User: The target is the terminase small subunit from Pseudomonadota, and the binder is a minibinder of 83 residues.
Target sequence: MRPRNEEASMLSRELDILMGERQRLLEVVGAAAALIASLDSRALPPTAVKSADLVATSINALSDETLRDALAAVRAEIEDGEPDDGEREGERVVSH
Starting binder sequence: SSPFGEFLIEILKEMIEHVKKDPDPKPKMRELVEKLKNFEGAPDWDKSVGAKLASMVVNSVPDPDDRIETLETIIEVLRAAMA

The predicted pose of the binder on its target:
Amino acid sequence: MRPRNEEASMLSRELDILMGERQRLLEVVGAAAALIASLDSRALPPTAVKSADLVATSINALSDETLRDALAAVRAEIEDGEPDDGEREGERVVSH
Amino acid sequence: SSPFGEFLIEILKEMIEHVKKDPDPKPKMRELVEKLKNFEGAPDWDKSVGAKLASMVVNSVPDPDDRIETLETIIEVLRAAMA
């Protein structure tokens, strides 16, 4: 009993660690995709061009599912970083 | 500011309108993806990543409401990157 419960608890912690790392990697991937698609690549220093090309190639090799998850992860991060009480929040007069 | 990035956002907005109005939007959406691939003045890798983002919605997101949400997600993320 105790060894089985302890083993399940250790596996659960390992899964939490792995899922947290996956989320952070997805945030990196989504930000990188947006960066490449929106950056004026001609403004890159010559020493950065090869790295940017590798990033673009890596993004283009991703499954659509992974890319969609990555974009959702970045959107969620953007929303978490927004001010809670926005500049205009107090004058909503919305009572519904 | 990135001329291709702004063009990509406008293309994505146009895709949203076709998803809302057209009962069979895929042919028009594919035409819009081709416009991204053919944009003059951007490096090939910018165009290929931009086209990948747009074509993902066309090829892998069948539900119209999910298409709109995914397109809006891409736009929001792009705008944050360009701000």
């Amino acid at each position: 009993m105790r060894p089985r419960n302890e083993e399940a608890s250790m596996l659960s912690r390992e899964l939490d660690i792995l899922m947290g790392e996956r989320q952070r990697l997805l945030e990196v991937v989504g930000a990188a995709a947006a960066l490449i698609a929106s950056l004026d690549s001609r403004a890159l220093p010559p020493t950065a061009v090869k790295s940017a090309d590798l990033v673009a190639t890596s993004i283009n090799a991703l499954s659509d599912e992974t890319l969609r998850d990555a974009l959702a992860a970045v959107r969620a991060e953007i929303e978490d970083g927004e001010p809670d009480d926005g500049e205009r929040e107090g004058e909503r007069v919305v009572s519904h | 500011s990135s001329p291709f990035g702004e063009f990509l956002i406008e293309i994505l907005k146009e895709m949203i309108e076709h998803v809302k109005k057209d009962p069979d939007p895929k042919p028009k959406m594919r035409e819009l993806v081709e416009k991204l691939k053919n944009f003059e003045g951007a490096p090939d890798w910018d165009k290929s990543v931009g086209a990948k983002l747009a074509s993902m919605v066309v090829n892998s997101v069948p539900d119209p409401d999910d298409r709109i949400e995914t397109l809006e997600t891409i736009i929001e993320v792009l705008r944050a990157a360009m701000a």
Every structure and every ranking discussed here is computed; none of it has been measured. The first step makes two substitutions in the binder, Pro3→Ala/Leu53→Met. Residue 3 is in helix 1 and residue 53 in helix 3. How does the pair compare with the starting design?

Expert: It comes out ahead in the prediction, so both substitutions enter the baseline. Binder residue 3 has no steady contact with the target as either proline or alanine. At position 53, leucine packs against target Leu67 and Leu71, while methionine keeps only Leu71. Methionine is still a greasy side chain in a greasy spot, but one contact fewer doesn't explain a gain. Since the two changes came together, neither can be given the credit.

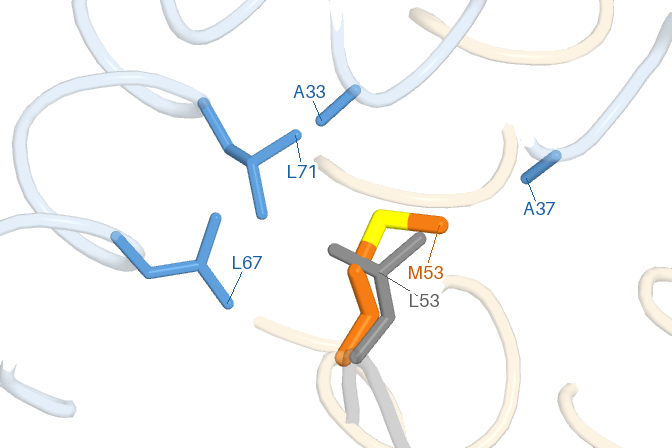
Close-up of Leu53→Met, with the old side chain in gray, the new one in orange and target residues Ala33, Ala37, Leu67 and Leu71 in blue. Only one of the repeated predictions is pictured each time, with dashes for its possible hydrogen bonds; a bond that most other predictions lack is treated as absent in the text.

User: Next is Leu78→Phe, in helix 4 of the binder. Does a larger, aromatic side chain help there?

Expert: No, the predicted affinity falls, and the baseline keeps Leu78. The leucine packs on target Ala34. Phenylalanine holds that contact and adds Ala37 and Ser38, so it touches more of the target and still ranks lower. A likely reason is size: the ring may be too bulky for a surface lined with small residues.

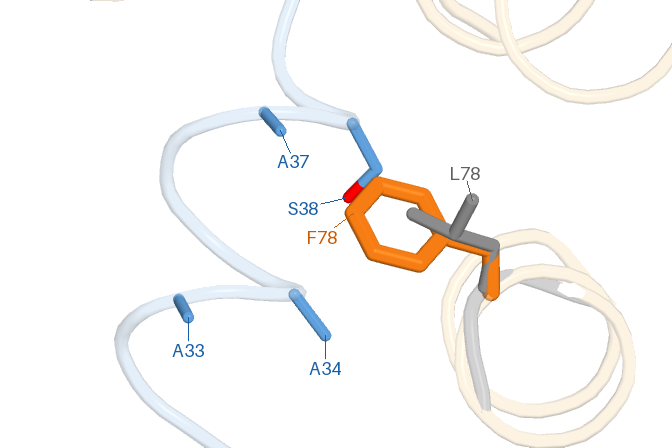
Close-up of Leu78→Phe beside target residues Ala33, Ala34, Ala37 and Ser38.

User: Now a loop position, with Pro43→Val on the binder. What does swapping one small hydrophobic residue for another do?

Expert: Very little: the two designs rank about level, and proline stays in the baseline. Pro43 lies at the edge of the interface, lightly touching target Ser41 and Arg42. Valine settles more firmly on Ser41 but loses Arg42. Trading one slight contact for another probably leaves the balance where it was.

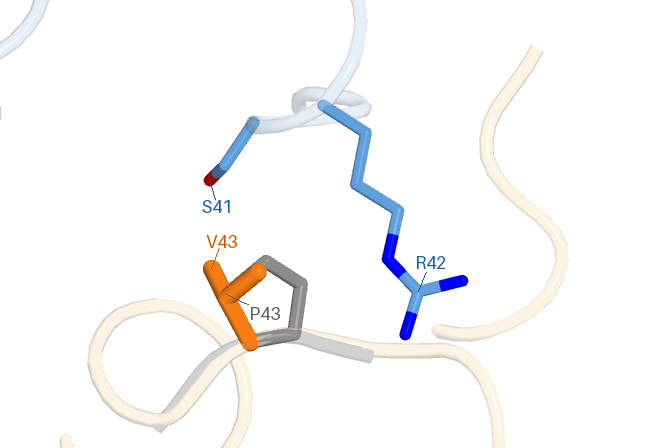
Close-up of Pro43→Val near target residues Ser41 and Arg42.

User: The following step is Glu69→Thr, near the start of the binder's helix 4. It removes a negative charge. Does that matter?

Expert: Not noticeably. The prediction puts the variant level with the baseline, which keeps the glutamate. Glu69 only grazes target Arg75, and threonine does the same. Opposite charges should attract, but this glutamate forms no salt bridge with the arginine, so there is probably little to lose.

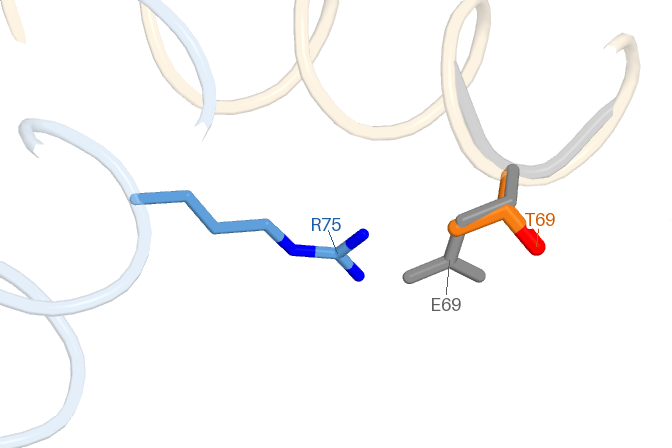
Close-up of Glu69→Thr beside target residue Arg75.

User: Helix 4 again, with two substitutions at once: Glu69→Gln/Glu76→Asp. One removes a charge and the other shortens an acidic side chain. Where does the pair rank?

Expert: About equal to the baseline, so neither is adopted. Gln69 loses the faint touch on target Arg75. At position 76, glutamate packs on Arg75 and forms a salt bridge with it, and it also sits close to target Glu79, a like charge. Aspartate keeps the packing and the salt bridge without that crowding. Meanwhile the binder's Thr73 loses its hydrogen bond to Arg75. These small gains and losses may cancel, though the pair can't show how much each contributes.

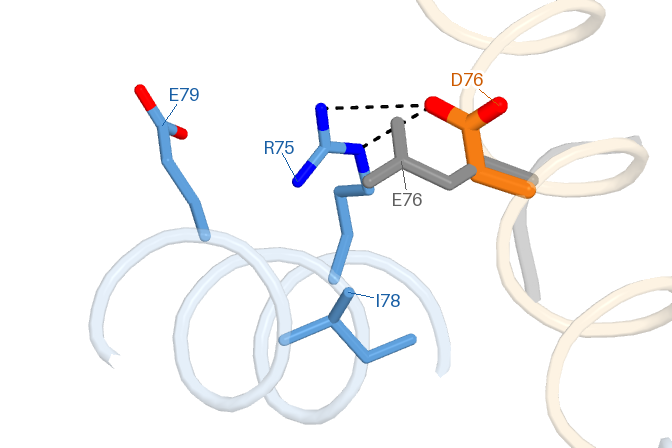
Close-up of Glu76→Asp with target residues Arg75, Ile78 and Glu79.

User: The next step pairs Ser1→Val, at the very start of the chain, with Thr73→Phe in helix 4. Is the result stronger or weaker?

Expert: It is expected to be a much weaker binder, a large drop, and the baseline stays put. Residue 1 merely brushes target Asp40 before and after. Thr73 packs on target Leu71 and Arg75 and hydrogen-bonds to Arg75. Phenylalanine keeps the packing and adds Ala72, but it can't make the hydrogen bond. The bulk of the ring is one plausible cause. Because Ser1 changed too, the blame can't be fixed on position 73 alone.

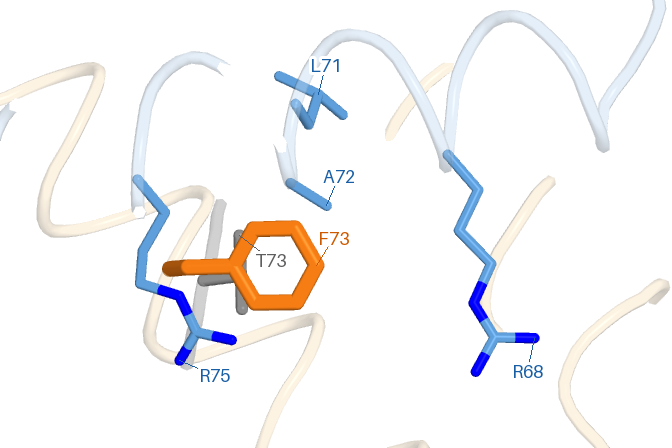
Close-up of Thr73→Phe with target residues Arg68, Leu71, Ala72 and Arg75.

User: Asp46→Gln comes next, at the start of helix 3 in the binder. It exchanges an acid for a neutral amide. What follows?

Expert: The variant ranks higher, and Gln46 joins the baseline alongside Ala3 and Met53. Asp46 only skims the target between Ile36 and Ser41. The glutamine side chain forms hydrogen bonds to the backbone of target Ile36, Ala37 and Leu39, and packs on Ala37. Nearby, the binder's Ser2 gains a hydrogen bond to the backbone of Leu39, and Trp45 now packs on Leu39. The longer, uncharged side chain probably suits this stretch of exposed backbone better than a short acid. As the only substitution in the step, it accounts for the predicted gain.

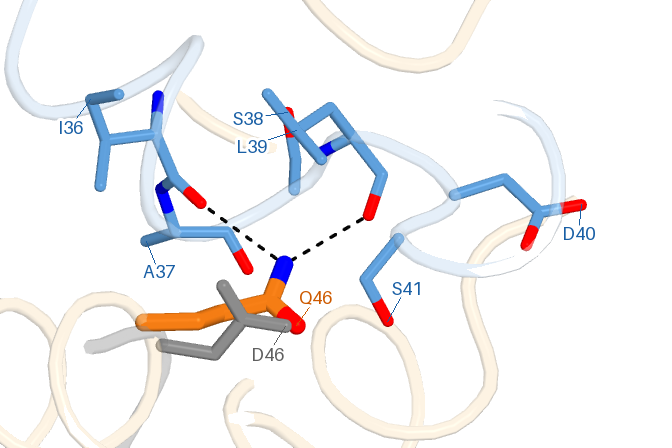
Close-up of Asp46→Gln with target residues Ile36, Ala37, Ser38, Leu39, Asp40 and Ser41.

User: Against that updated baseline, the next step is Leu78→Ile/Ala80→Gly, both in helix 4. Does reshaping one side chain and deleting another change the ranking?

Expert: Hardly at all; the result is a near tie, and the baseline keeps Leu78 and Ala80. Leu78 packs on target Ala34, whereas isoleucine makes only light contact with Ala34 and Ser38. Ala80 packs on target Ile78, and glycine, with no side chain to offer, loses that. Both contacts weaken without a visible cost, which suggests that neither carries much of the predicted binding.

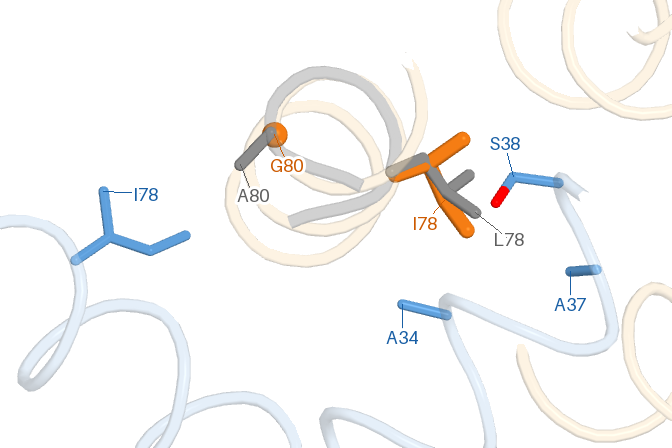
Close-up of Leu78→Ile and Ala80→Gly with target residues Ala34, Ala37, Ser38 and Ile78.

User: What about Ala80→Ser/Ala81→Val, neighbours in the same helix?

Expert: Once more the prediction shows no real difference, and both alanines remain. Ser80 packs on target Ile78 just as the alanine does. Val81 keeps the contact with target Ala34 and adds Leu35. That extra greasy contact is probably too small to register, although with two changes made together, a small effect at one site could hide one at the other.

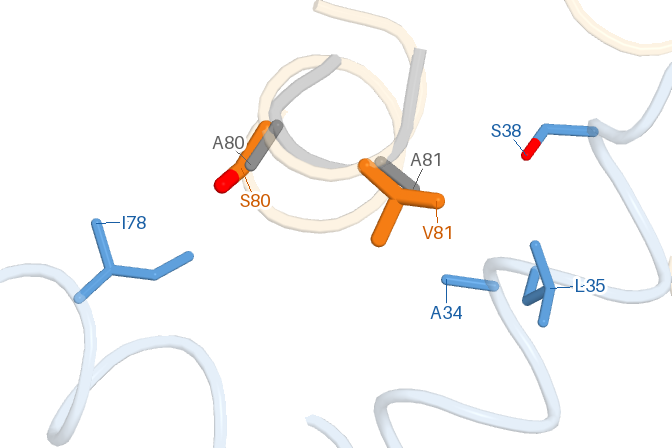
Close-up of Ala81→Val and Ala80→Ser with target residues Ala34, Leu35, Ser38 and Ile78.

User: Glu76→Trp is more drastic, since it puts a large aromatic where the binder has an acid in helix 4. Does it pay?

Expert: It neither pays nor costs: the predicted affinity is about unchanged, and Glu76 stays. The glutamate's salt bridge with target Arg75 disappears, as does its closeness to the like charge of Glu79. Tryptophan still packs on Arg75 and gains Ile78. Broad packing may make up for the lost charge pairing, so this spot appears to accept either kind of contact.

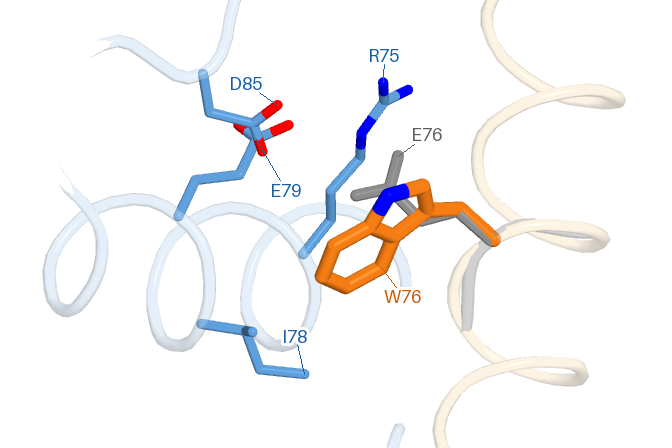
Close-up of Glu76→Trp, with the old binder laid onto the new pose, near target residues Arg75, Ile78, Glu79 and Asp85.

User: At the end of helix 3, the binder's Ser60→Gln lengthens a polar side chain. Is longer better here?

Expert: Not according to the prediction, which rates the two about the same; serine is kept. Ser60 packs on target Asp64 and hydrogen-bonds to it. Gln60 gives that up for a light touch on Arg68. Elsewhere, the binder's Met53 picks up Ala33 and Ala37 and its Met56 picks up Leu67, while Val61 lets go of Arg68 and Ile74 of Leu71. The gains in greasy packing may offset the lost polar contact.

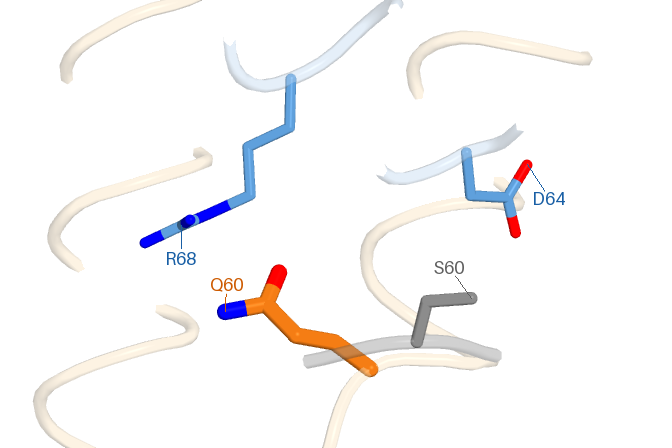
Close-up of Ser60→Gln with target residues Asp64 and Arg68.

User: Lys52→Arg, in the middle of helix 3, keeps the positive charge. Does the choice of basic residue matter?

Expert: It makes no clear difference, and the lysine stays in the baseline. Both side chains hydrogen-bond to the backbone of target Asn60 and Leu62, pack on Asn60 and Leu67, and form a salt bridge with Asp64. With the same charge doing the same work, a tie is unsurprising. Small shifts nearby, where Met56 gains target Leu67 and Val49 loses Ile59, don't move the ranking.

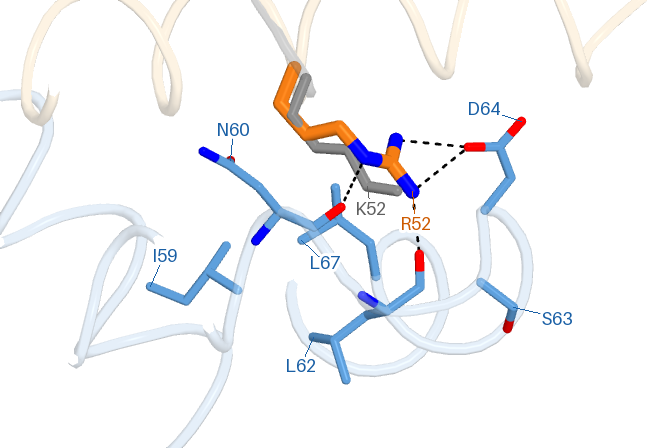
Close-up of Lys52→Arg with target residues Ile59, Asn60, Leu62, Ser63, Asp64 and Leu67.

User: Phe4→Val trims an aromatic side chain in helix 1. How does the smaller residue fare?

Expert: About as well as the original, so Phe4 is retained. The phenylalanine only lightly meets target Ala37, and valine lightly meets Ala37 and Leu39. The surroundings shift more: the binder's Ser2 loses its packing on Ser38 and its hydrogen bond to the backbone of Leu39, and Trp45 swaps Leu39 for Ala56. Met53 also gains Leu67. Position 4 is probably too marginal for its size to count for much at the interface.

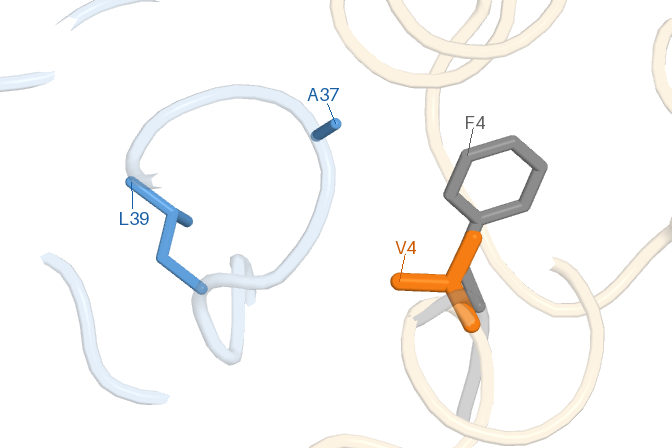
Close-up of Phe4→Val with target residues Ala37 and Leu39.

User: Two substitutions in helix 3 come together next, Ser48→Asp/Gly50→Ala. Any movement?

Expert: None worth the name; the variant ranks alongside the baseline, which is left as it was. Ser48 hydrogen-bonds to target Asn60, while Asp48 only touches it lightly. Residue 50 stays at the fringe, near Ala37, with either side chain. The binder's Ser2 also moves its packing from Ser38 to Asp40. The contacts show a loss at position 48 but don't say why it goes unpunished; a benefit from Ala50 can't be ruled out.

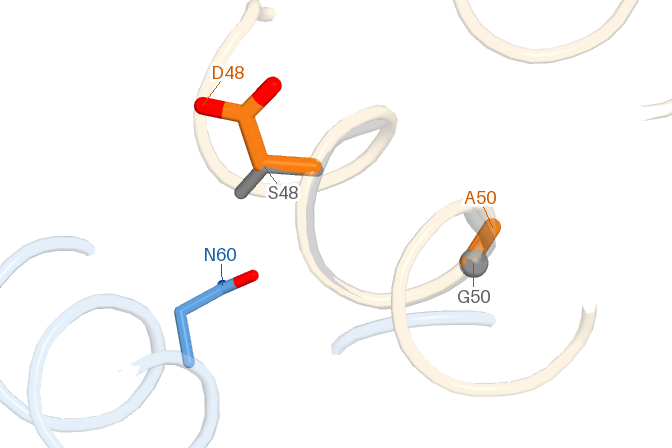
Close-up of Ser48→Asp and Gly50→Ala with target residue Asn60.

User: Back to residue 69 in helix 4, this time as Glu69→Phe. Does an aromatic do more than the acid?

Expert: It makes more contact but wins no better ranking, and the glutamate stays. Phe69 packs properly on target Arg75, which Glu69 only grazes. Threonine, and glutamine in a paired step, also left the ranking level here. The position probably lies too far out for its side chain to matter much.

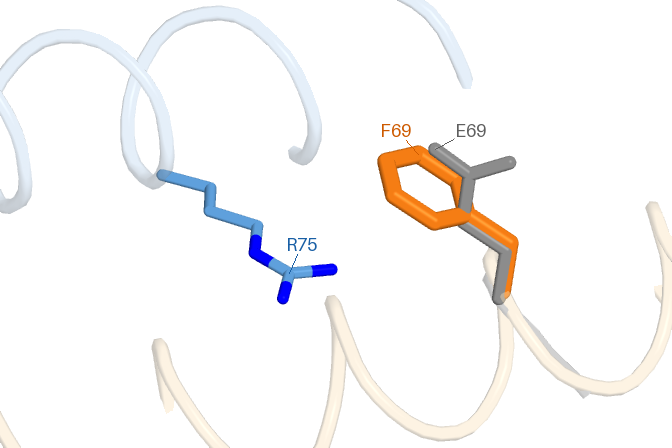
Close-up of Glu69→Phe with target residue Arg75.

User: And position 73 returns as Thr73→Ile, a greasy side chain without a ring. Where does it land?

Expert: Level with the baseline, which keeps the threonine. Ile73 packs on target Leu71 and Arg75 as Thr73 does, but it has no hydrogen bond to Arg75. Losing that bond therefore seems affordable, and it is unlikely to explain the large drop seen with Phe73 and Val1. The ring's bulk remains a reasonable suspect, though still an unproven one.

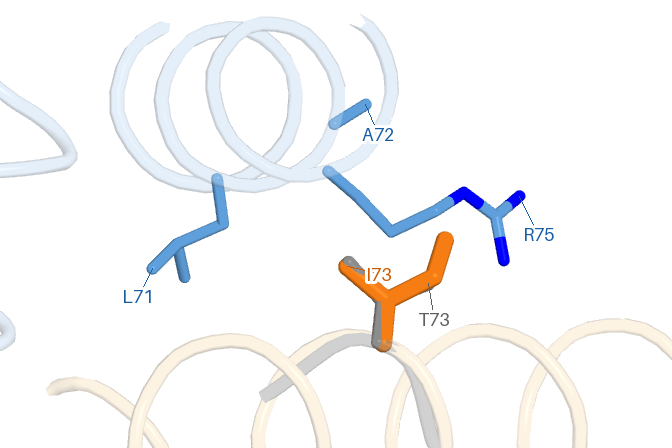
Close-up of Thr73→Ile with target residues Leu71, Ala72 and Arg75.

User: Met53→Trp now revisits a residue already changed in helix 3. Does filling more space there bring a stronger predicted binder?

Expert: No, it only draws level, so Met53 stands. The methionine packs on target Leu71 alone; tryptophan covers Ala33, Ala34, Leu67 and Leu71. In exchange, the binder's Glu76 and Leu78 lose their packing on Arg75 and Ala34. Ser1 gains a hydrogen bond from its own backbone to Asp40, and Val77 gains Ile78. The large ring system may win contacts locally while disturbing helix 4.

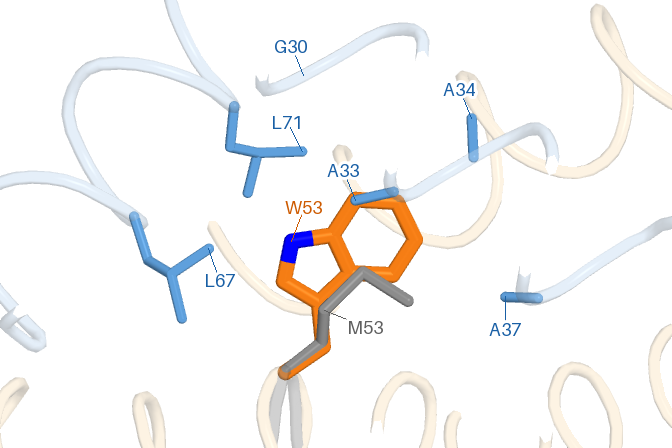
Close-up of Met53→Trp with target residues Gly30, Ala33, Ala34, Ala37, Leu67 and Leu71.

User: The last step is Ala80→Val in helix 4. Does a slightly larger greasy residue improve on alanine?

Expert: The prediction doesn't separate them, and alanine is kept. Both pack on target Ile78, so the added bulk seems to bring nothing new.

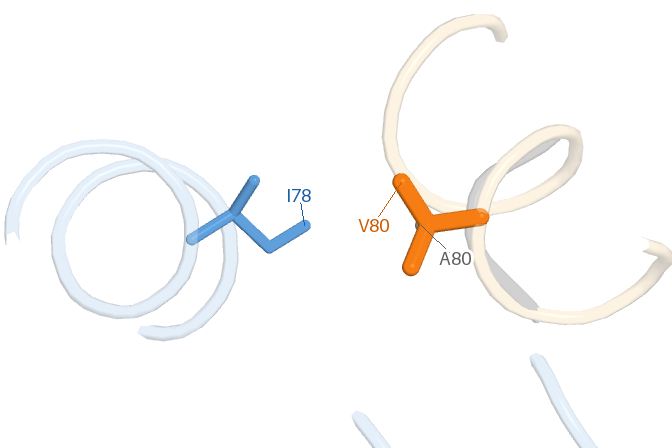
Close-up of Ala80→Val with target residue Ile78.

User: Which design stands at the end?

Expert: The best is the baseline set by Asp46→Gln. It carries Pro3→Ala, Leu53→Met and Asp46→Gln, and it ranks far higher than the starting design in the prediction.
Final binder sequence: SSAFGEFLIEILKEMIEHVKKDPDPKPKMRELVEKLKNFEGAPDWQKSVGAKMASMVVNSVPDPDDRIETLETIIEVLRAAMA

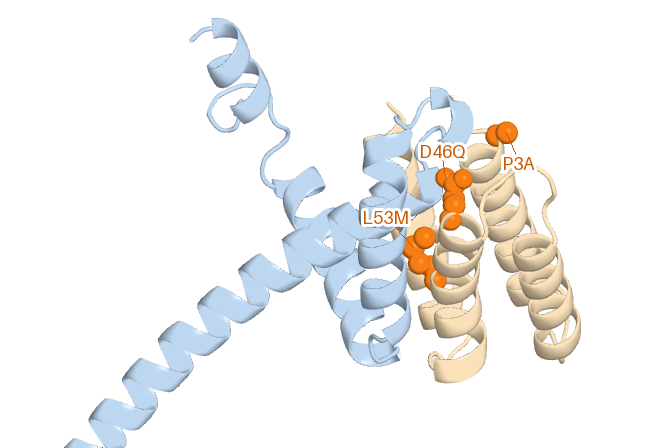
The whole final complex, with the target in pale blue, the binder in pale orange and the side chains that differ from the start shown as orange spheres.

User: What, then, does this target want from a binder?

Expert: The predictions favor a binder whose helix 3 does most of the varied work. At its start, position 46 is best served by a neutral, polar side chain long enough to hydrogen-bond with the target backbone from Ile36 to Leu39; glutamine is expected to enhance affinity there, and the short acid is best avoided. Trp45 and Val49 supply greasy packing around Ile36, Ala56 and their neighbours, but neither was varied, so their importance is inferred from contacts alone.

Position 52 calls for a positive charge facing Asp64, and lysine and arginine serve equally. Position 53 takes a hydrophobic residue: methionine came in with a predicted gain, shared with Ala3, and tryptophan adds nothing further. Polar contacts at 48 and 60 look replaceable, with some doubt at 48 because Gly50 changed too.

On helix 4, restraint in size is the safer course. Phenylalanine at 78 is expected to reduce affinity, while isoleucine holds level alongside Gly80. At 73, threonine and isoleucine are both tolerated; phenylalanine is best avoided, with the caveat that its large drop came together with Val1. Position 76 can pair its acid with Arg75 or pack a tryptophan over it. Position 80 tolerates glycine, serine or valine in place of alanine, and the outlying position 69 is similarly forgiving.

The broader lesson is that more contacts don't guarantee a better ranking. Phe78 and Trp53 both touch more of the target than the residues they replace, and neither comes out ahead.